A nanobody against a PqqD family peptide chaperone

The target was an HPr-rel-A system PqqD family peptide chaperone from a Planctomycetota bacterium, possibly just one domain of the full protein. Its site spanned a group of strands and the neighbouring helices.

Target sequence: MQSLKKRSDLLVEEIEDEVVIYDPRTHRVHHLNPMASIIWELFDVSVSPQEIVKEIVEALKTDSSTVEKDVQETLKHLQERGLLE

Starting nanobody, 126 residues: QVQLVESGGGLVQAGGSLRLSCAASGRTFGIDAMGWFRQAQGKEREFVATINLSSGSTYYTNSVKGRFTISRDDATNTVYLQMNSLKPEDTAIYYCAALVPLSRDSPFFWDYEPYWGQGTQVTVSS

Backbone model:
């Protein structure tokens, strides 16, 4: 899977640099911490996980293996919650 | 098991104010946050405001910041939504929600199952 996209039917709000998502299909609320919120906001059309890692590493000047783990874990949990299409 | 009863809705002119109340009763153990959602005719239910019951931290959707204030009375287990400077766009059924945390499987996410009240109508006329 090279490119994943956010579901368009989600109700999304940014609150103090954290994202809160209401899913109208499950009626659940998902509150993302600051790192997951950054990763979520980089999941636009045509953005790959590898590109997300690159952008975060460049912006934060931090270890790429740590960012890759955070991106992969966040991606896994977004998919498990059915928030990506 | 948890029962949520909203009150305080009604008809108000634009620029006016209303105060909504939500009293929680029954099985209230395990509620992390309470808040308000609203649903306008023909639209999806949308988030308005929440208050965390342990920390007191409050969160608002952008369209109501500066106009709405959520607060809580611990003695009566009641949450309030003070709505000032009301606009016709605020017209909706307002639902109280109790947010119960689900088991966490990640440090990146908090997941909640909302329990809903019956709703109270707010109508803002121009």
């Amino acid at each position: 899977m090279q490119s994943l996209k956010k579901r368009s039917d989600l109700l999304v709000e940014e609150i103090e640099d954290e994202v809160v998502i209401y899913d109208p299909r499950t009626h659940r609320v998902h509150h993302l911490n600051p790192m997951a919120s950054i990763i979520w906001e980089l999941f636009d059309v045509s953005v790959s996980p590898q590109e997300i890692v690159k952008e975060i590493v460049e912006a934060l000047k931090t270890d790429s293996s740590t960012v890759e783990k955070d991106v992969q874990e966040t991606l896994k949990h977004l998919q498990e919650r059915g928030l990506l299409e | 098991q948890v029962q949520l009863v909203e009150s305080g809705g009604g008809l108000v002119q634009a620029g006016g104010s209303l105060r909504l109340s939500c009293a929680a009763s029954g099985r209230t153990f395990g509620i992390d946050a309470m808040g308000w959602f609203r649903q306008a005719q023909g639209k999806e239910r949308e988030f308005v405001a929440t208050i965390n019951l342990s920390s007191g931290s409050t969160y608002y959707t952008n369209s109501v910041k500066g106009r709405f204030t959520i607060s809580r009375d611990d003695a009566t287990n009641t949450v309030y939504l003070q709505m000032n400077s009301l606009k016709p766009e605020d017209t909706a059924i307002y639902y109280c929600a109790a947010l119960v945390p689900l088991s966490r499987d990640s440090p990146f996410f908090w997941d909640y199952e909302p329990y809903w009240g019956q709703g109270t109508q707010v109508t803002v006329s121009s």

All structures and outcomes here were computed, and none was checked at the bench. Numbering runs sequentially along each chain and follows no antibody scheme.

The nanobody bound mainly through CDR3, which ran along the target's V29 to N33 and reached the helix carrying H77 and R81. Every swap was made in the binder, starting from the best design so far, and the residues named as its contacts belong to the target.

Trial 1 combined D105W and F109H in CDR3. D105 had formed a salt bridge with R81 while lying near the like charge of E80, and F109 had nestled among L32, T74, H77, L78 and R81. The variant was predicted to bind far more weakly. No reliable pose emerged, so neither swap could be blamed individually.

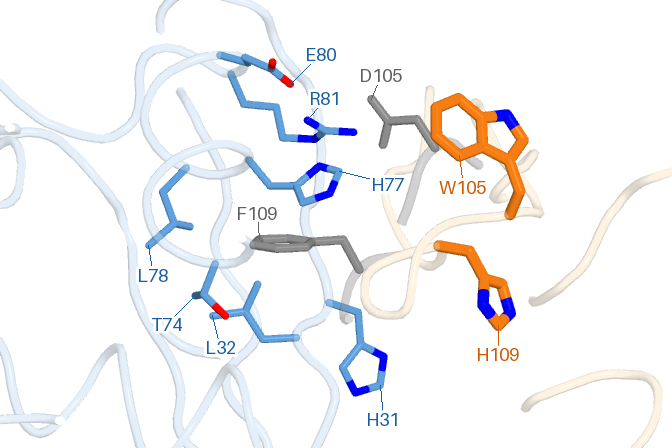
D105W and F109H near L32, H77, E80 and R81, with old side chains in gray, new ones in orange and target residues in blue. The close-ups each come from a single predicted structure, whose polar contacts are dashed; the discussion ignores those that don't recur across predictions.

Trial 2 was S106D, at a CDR3 serine resting against H77. The model judged it destabilizing for binding. The aspartate hydrogen-bonded to H77 and paired with R81, but the binder's D105 lost its own bridge to R81, and its E113 lost one to R28. Adjacent carboxylates may have competed for the same arginine.

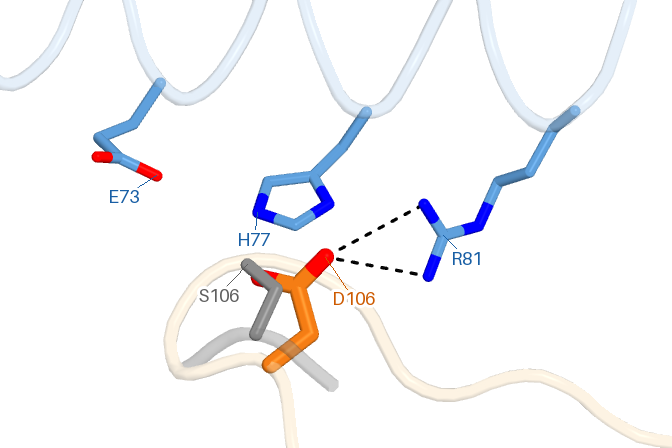
S106D with the target's E73, H77 and R81.

Trial 3, L102Q, replaced a CDR3 leucine lying against R28. This form was expected to grip the target less tightly. Glutamine only grazed R28, and the binder's W110 came off H31 and N33. An arginine's stem is greasy, and it probably suited a nonpolar partner better.

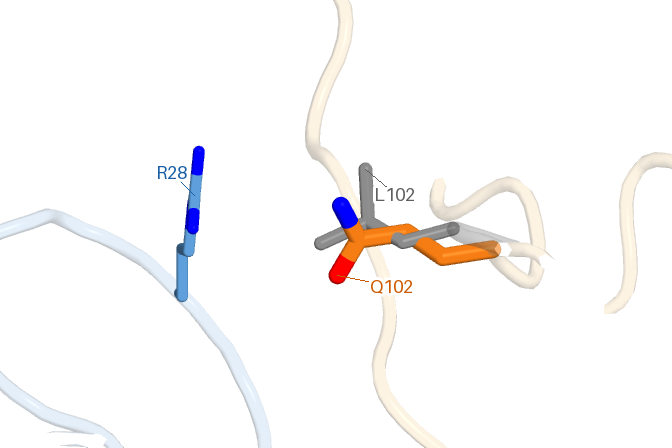
L102Q beside the target's R28.

Trial 4 paired D105N with F109I, changing an R81 salt-bridge partner and the ring set between L32 and the helix. Predicted binding was about equal to that of the best design so far. Asparagine hardly reached H77 or R81, while isoleucine kept the ring's contacts except T74. In this pairing, at least, both the charge and the ring seemed dispensable.

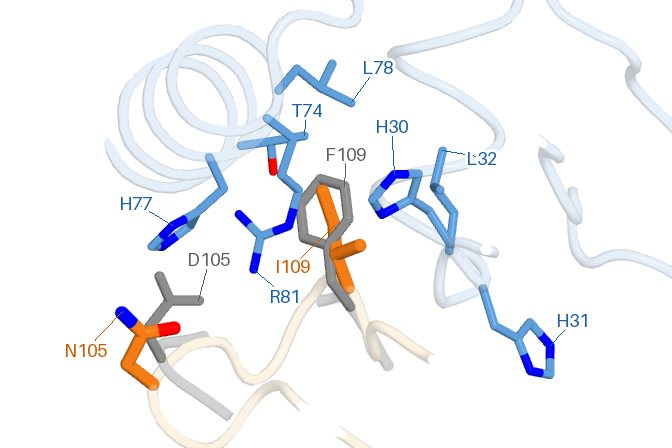
D105N and F109I among L32, T74, H77, L78 and R81.

Trial 5 was P114M, late in CDR3, where proline had leaned on H27. The modelled hold became tighter, and the swap was carried forward. Methionine lay against Y22 and V29 and made a backbone hydrogen bond with H27. Proline has no amide hydrogen to donate, so the swap plausibly freed the backbone as well as adding nonpolar reach. Elsewhere, the binder's F47 met E13, Y59 bonded to the E14 backbone, and W116 bonded to Y22, which F37 no longer touched.

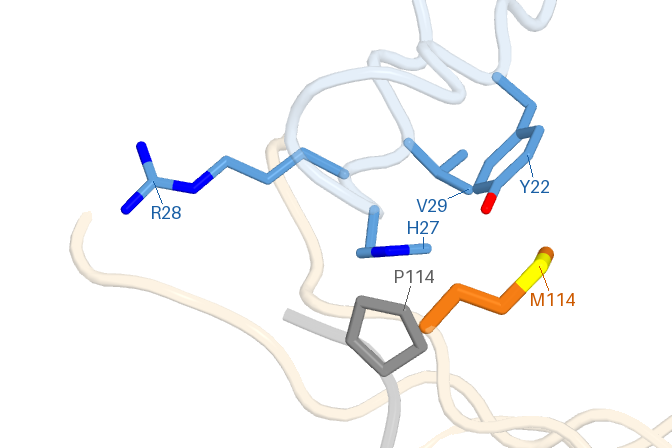
P114M with the target's Y22, H27, R28 and V29.

Trial 6 combined Y59M with L102Q. Y59, in CDR2, had touched I15 and bonded to the E14 backbone, and L102 had covered R28. With both in place, predicted binding fell. Methionine touched I15 and E16 without the hydrogen bond, and glutamine again scarcely met R28. Since L102Q had already done harm alone, the methionine's share was unclear.

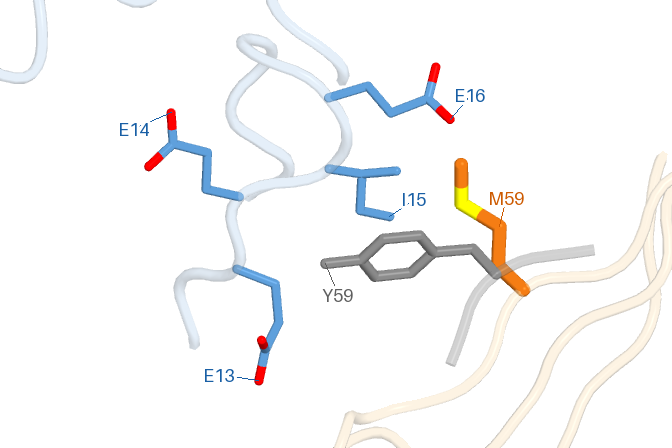
Y59M near the target's E14, I15 and E16.

Trial 7 was F109L, where the ring now contacted L32, H77, L78 and R81. The variant was expected to bind on par with the best design so far. Leucine kept only L32 and R81, and the binder's F108 slipped off N33 and A36. However, S106 gained a hydrogen bond to H77 and D111 settled against R81, which may have compensated.

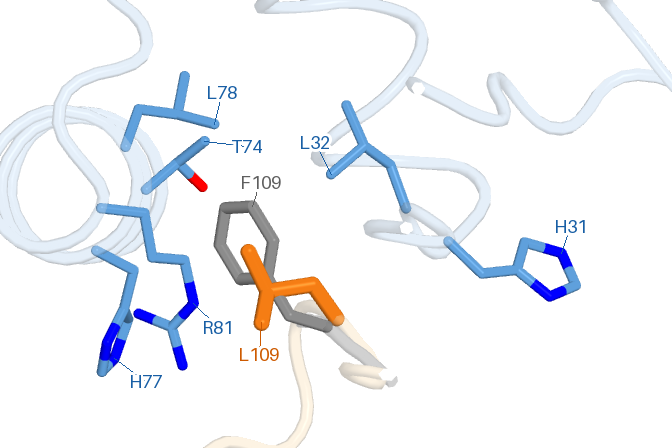
F109L among the target's L32, H77, L78 and R81.

Trial 8 joined D105Y and D111N. Both CDR3 aspartates had paired with R81, and D111 had also hydrogen-bonded to H30. The pair was computed to be severely destabilizing, and no dependable pose was found. Removing both charges around R81 may have been too much, though this trial also shared a bulky aromatic at 105 with trial 1.

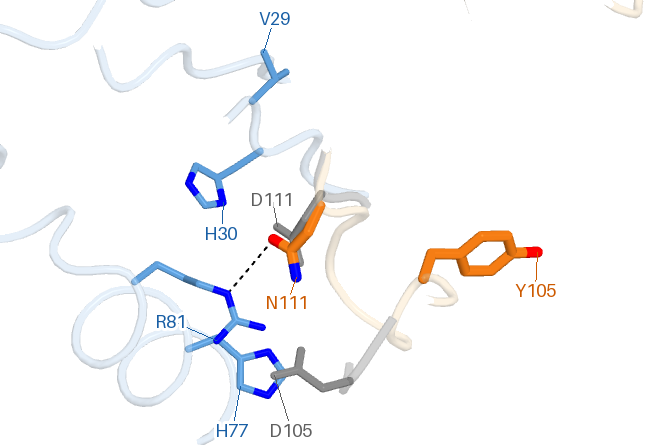
D105Y and D111N near the target's H30, H77 and R81.

Trial 9, Y59W, changed the tyrosine that touched I15 and bonded to the E14 backbone. This form was predicted to grip about as tightly. Tryptophan stayed on I15 without the hydrogen bond, suggesting that the bond mattered little.

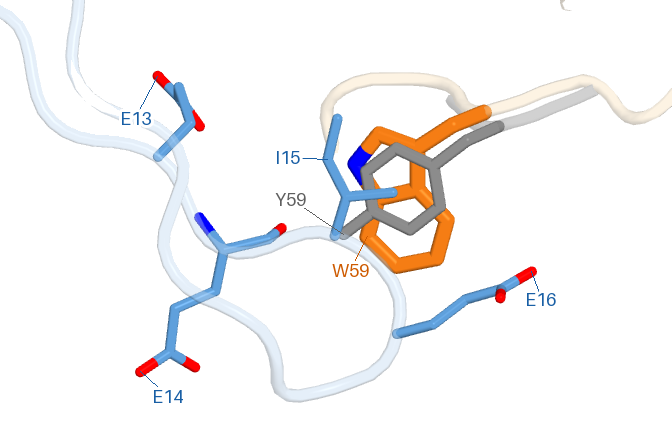
Y59W beside the target's E14 and I15.

Trial 10 made L99T and L102I, at CDR3 leucines resting on V29 and R28 respectively. The predicted interface improved, and both swaps were kept. Threonine barely reached V29, and isoleucine remained on R28. These contacts did not explain the gain. Both new residues branch at the beta carbon and might have steadied the loop, but neither was tried alone.

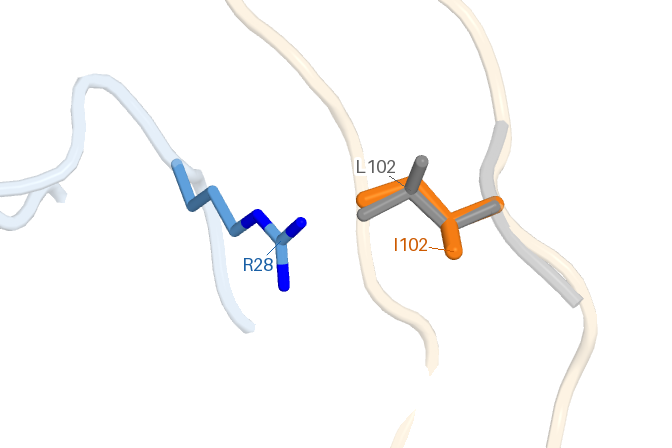
L102I beside the target's R28.

Trial 11 was F109M, at the ring surrounded by L32, T74, H77, L78 and R81. The modelled hold was neither tighter nor looser, and the swap was not taken up at this point. Methionine kept all those partners but T74, and the neighbouring binder residues adjusted as they had with leucine. A flexible nonpolar chain apparently filled the pocket well enough.

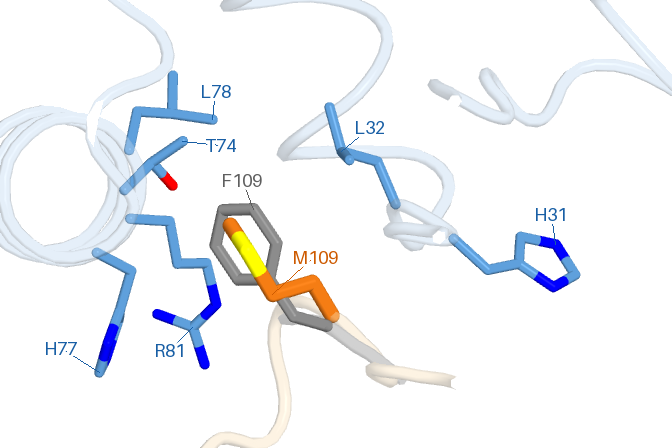
F109M among the target's L32, T74, H77, L78 and R81.

Trial 12, F109N, put a small amide in place of the same ring between L32 and the helix. Computed binding fell. Asparagine left the pocket, touching N33 and bonding to E18 and the H31 backbone. The loop rearranged, with the binder's P107 taking over the backbone bond to N33 from F108. The new polar contacts presumably could not repay the lost nonpolar burial.

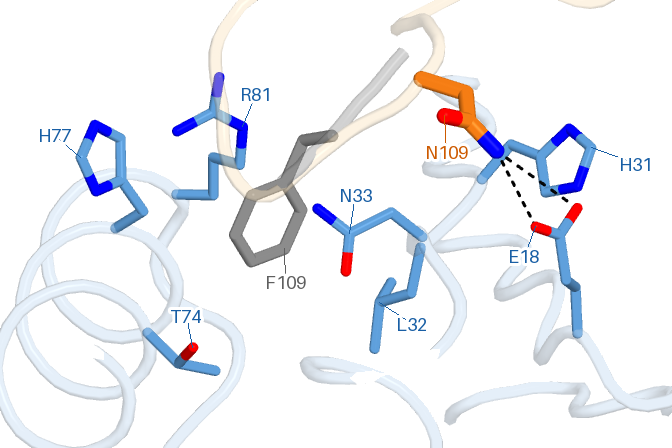
F109N with the target's E18, H31, L32 and N33.

Trial 13, F109Y, added a hydroxyl to that ring, which sat against L32, L78 and their helical neighbours. The variant was predicted to bind far more weakly. Tyrosine retained only H77, and the binder's S106 and F108 lost their packing on H77 and A36 respectively. The pocket probably had neither room nor a partner for the hydroxyl.

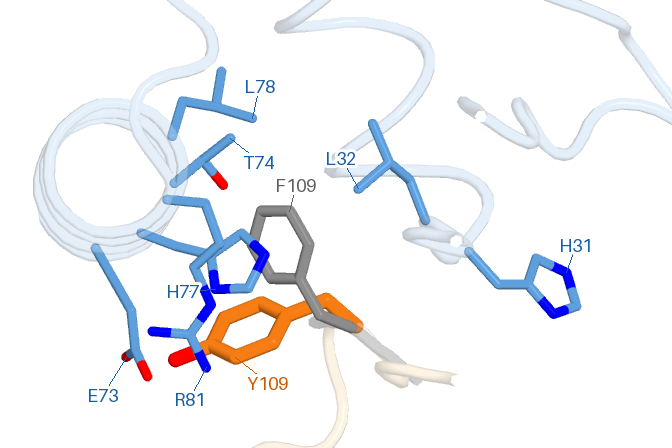
F109Y near the target's L32, H77, L78 and R81.

Trial 14 was D111E, lengthening the acid that linked H30 and R81. The model found it destabilizing for binding. Glutamate kept both interactions and also lay against H30, so the contacts offered no explanation. The extra methylene may have strained the fit.

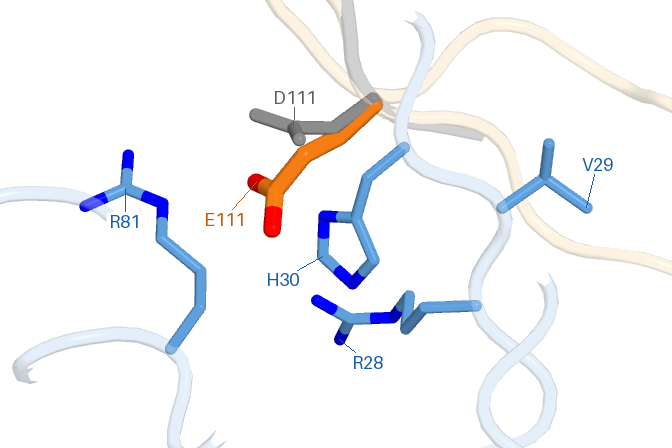
D111E with the target's H30 and R81.

Trial 15 combined S106V and F108L. S106 had touched H77, while F108, also in CDR3, had spread over N33, A36, D70 and E73 and bonded to N33 through its backbone. This form was expected to grip less tightly. Valine stayed on H77, and leucine kept the backbone bond but packed only against E73. Lost ring coverage was a plausible cause, although the swaps were not separated.

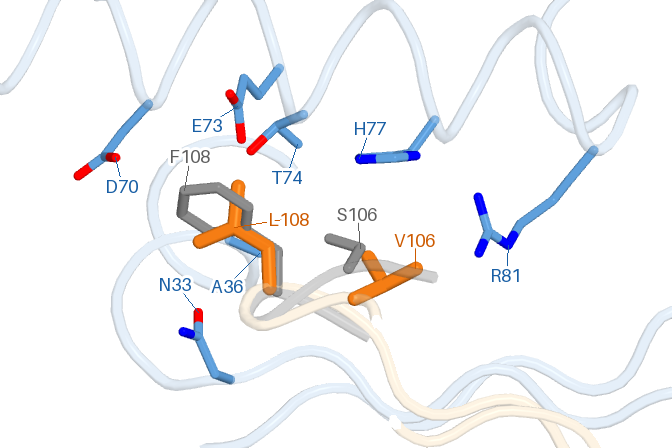
S106V and F108L near N33, A36, D70, E73 and H77.

Trial 16 brought together Y59K, D105S and Y112K. Y59 had contacted E13, E14 and I15, D105 had paired with R81, and Y112 in CDR3 had both covered V29 and bonded to its backbone. The predicted interface was much worse. K59 kept E14 and I15, and S105 hydrogen-bonded to R81. K112 held the backbone bond but no longer covered V29, and the binder's W110 lost its packing on H31 and N33. Exposing V29 may have hurt, but no swap was isolated.

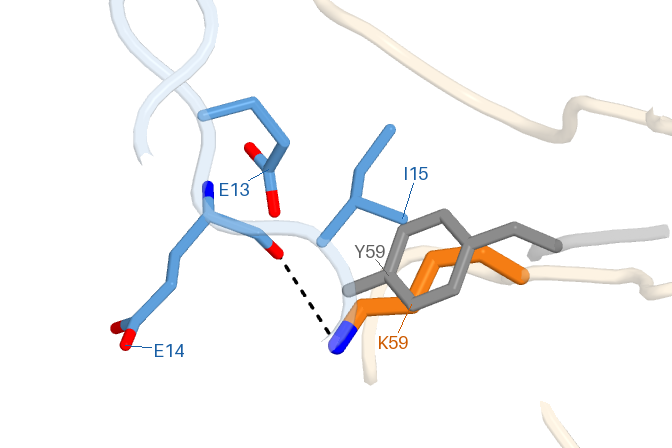
Y59K beside the target's E13, E14 and I15.

Trial 17 made R104T, F109M and W110N, all in CDR3. R104 had no steady contact, F109 filled the pocket by L32 and L78, and W110 lay on H31 and N33 with a backbone bond to H31. The modelled hold tightened, and all three were carried forward. T104 made no lasting contact either, M109 occupied the pocket, and N110 kept only the backbone bond. The binder's S106 gained a hydrogen bond to H77, while F108 lost packing on N33 and A36. The contacts gave no clear reason for the improvement.

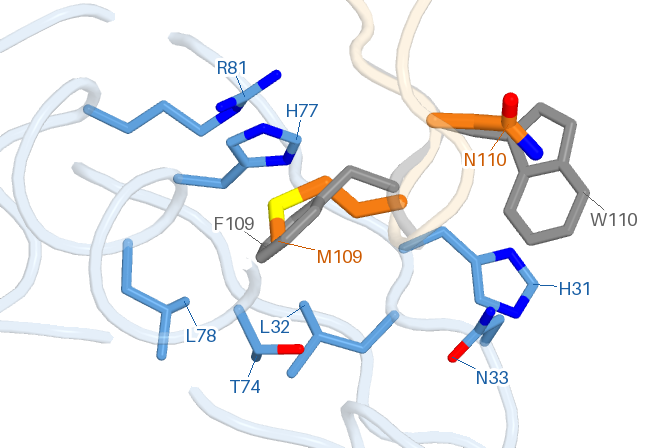
F109M and W110N near H31, L32, N33, H77 and R81.

Trial 18, N110W, restored tryptophan where asparagine had made just the backbone bond to H31. Predicted binding stayed level, so asparagine remained. The ring returned to H31 and N33, while the binder's S106 lost its bond to H77. Since this reversal and F109M alone were both about neutral, R104T may have contributed to the previous gain, though it was never tested by itself.

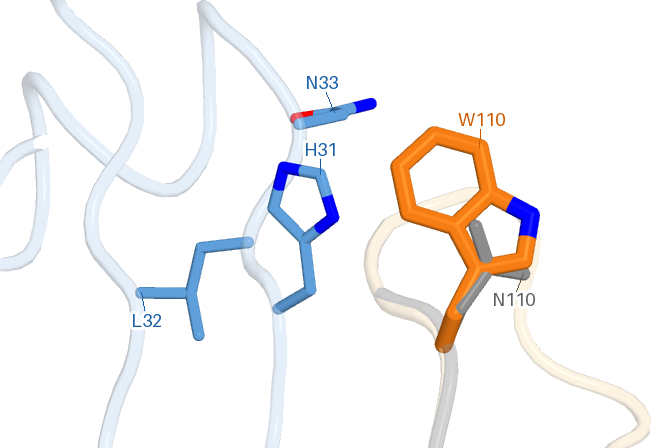
N110W with the target's H31, L32 and N33.

Trial 19, Y59F, removed the hydroxyl from the tyrosine that touched I15 and bonded to the E14 backbone. The variant was expected to bind on par with the best design so far and was not kept. Phenylalanine held I15 without the hydrogen bond, again suggesting that the bond was optional.

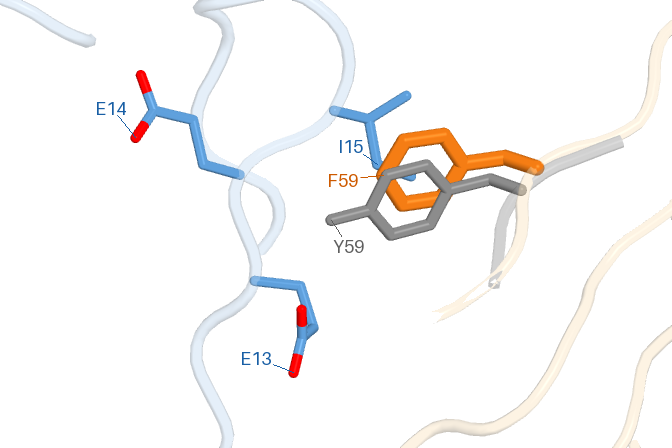
Y59F beside the target's E13, E14 and I15.

The best design overall came from trial 17 and carried L99T, L102I, R104T, F109M, W110N and P114M. It was predicted to bind far better than the start, with a confidently modelled interface.

Final sequence: QVQLVESGGGLVQAGGSLRLSCAASGRTFGIDAMGWFRQAQGKEREFVATINLSSGSTYYTNSVKGRFTISRDDATNTVYLQMNSLKPEDTAIYYCAATVPISTDSPFMNDYEMYWGQGTQVTVSS

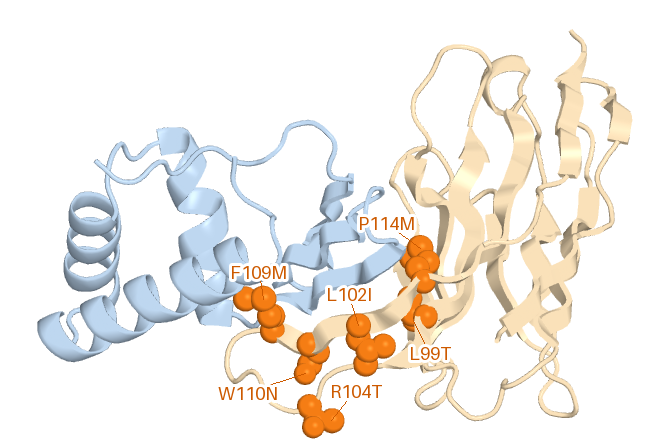
The final complex, with the target in pale blue, the binder in pale orange and side chains that differ from the start as orange spheres.

The predictions favored a CDR3 that paired its backbone with the target's, through binder positions 108, 110, 112 and 114 against N33, H31, V29 and H27. Methionine at 114, covering Y22 and V29, gave the only gain traced to a single swap. Position 109 needed a nonpolar side chain for the pocket by L32 and L78, with phenylalanine, leucine, methionine and probably isoleucine all serving. The models also preferred leucine or isoleucine at 102 against R28, and aspartate over glutamate at 111 between H30 and R81. Any of the aromatics tried at 59 suited I15, and 110 accepted either asparagine or tryptophan.

They disfavored asparagine or tyrosine at 109, glutamine at 102 and an extra acid at 106. On the weaker evidence of combined swaps, they also argued against bulky aromatics at 105, removing the charge at 111, and giving up the rings at 108 and 112.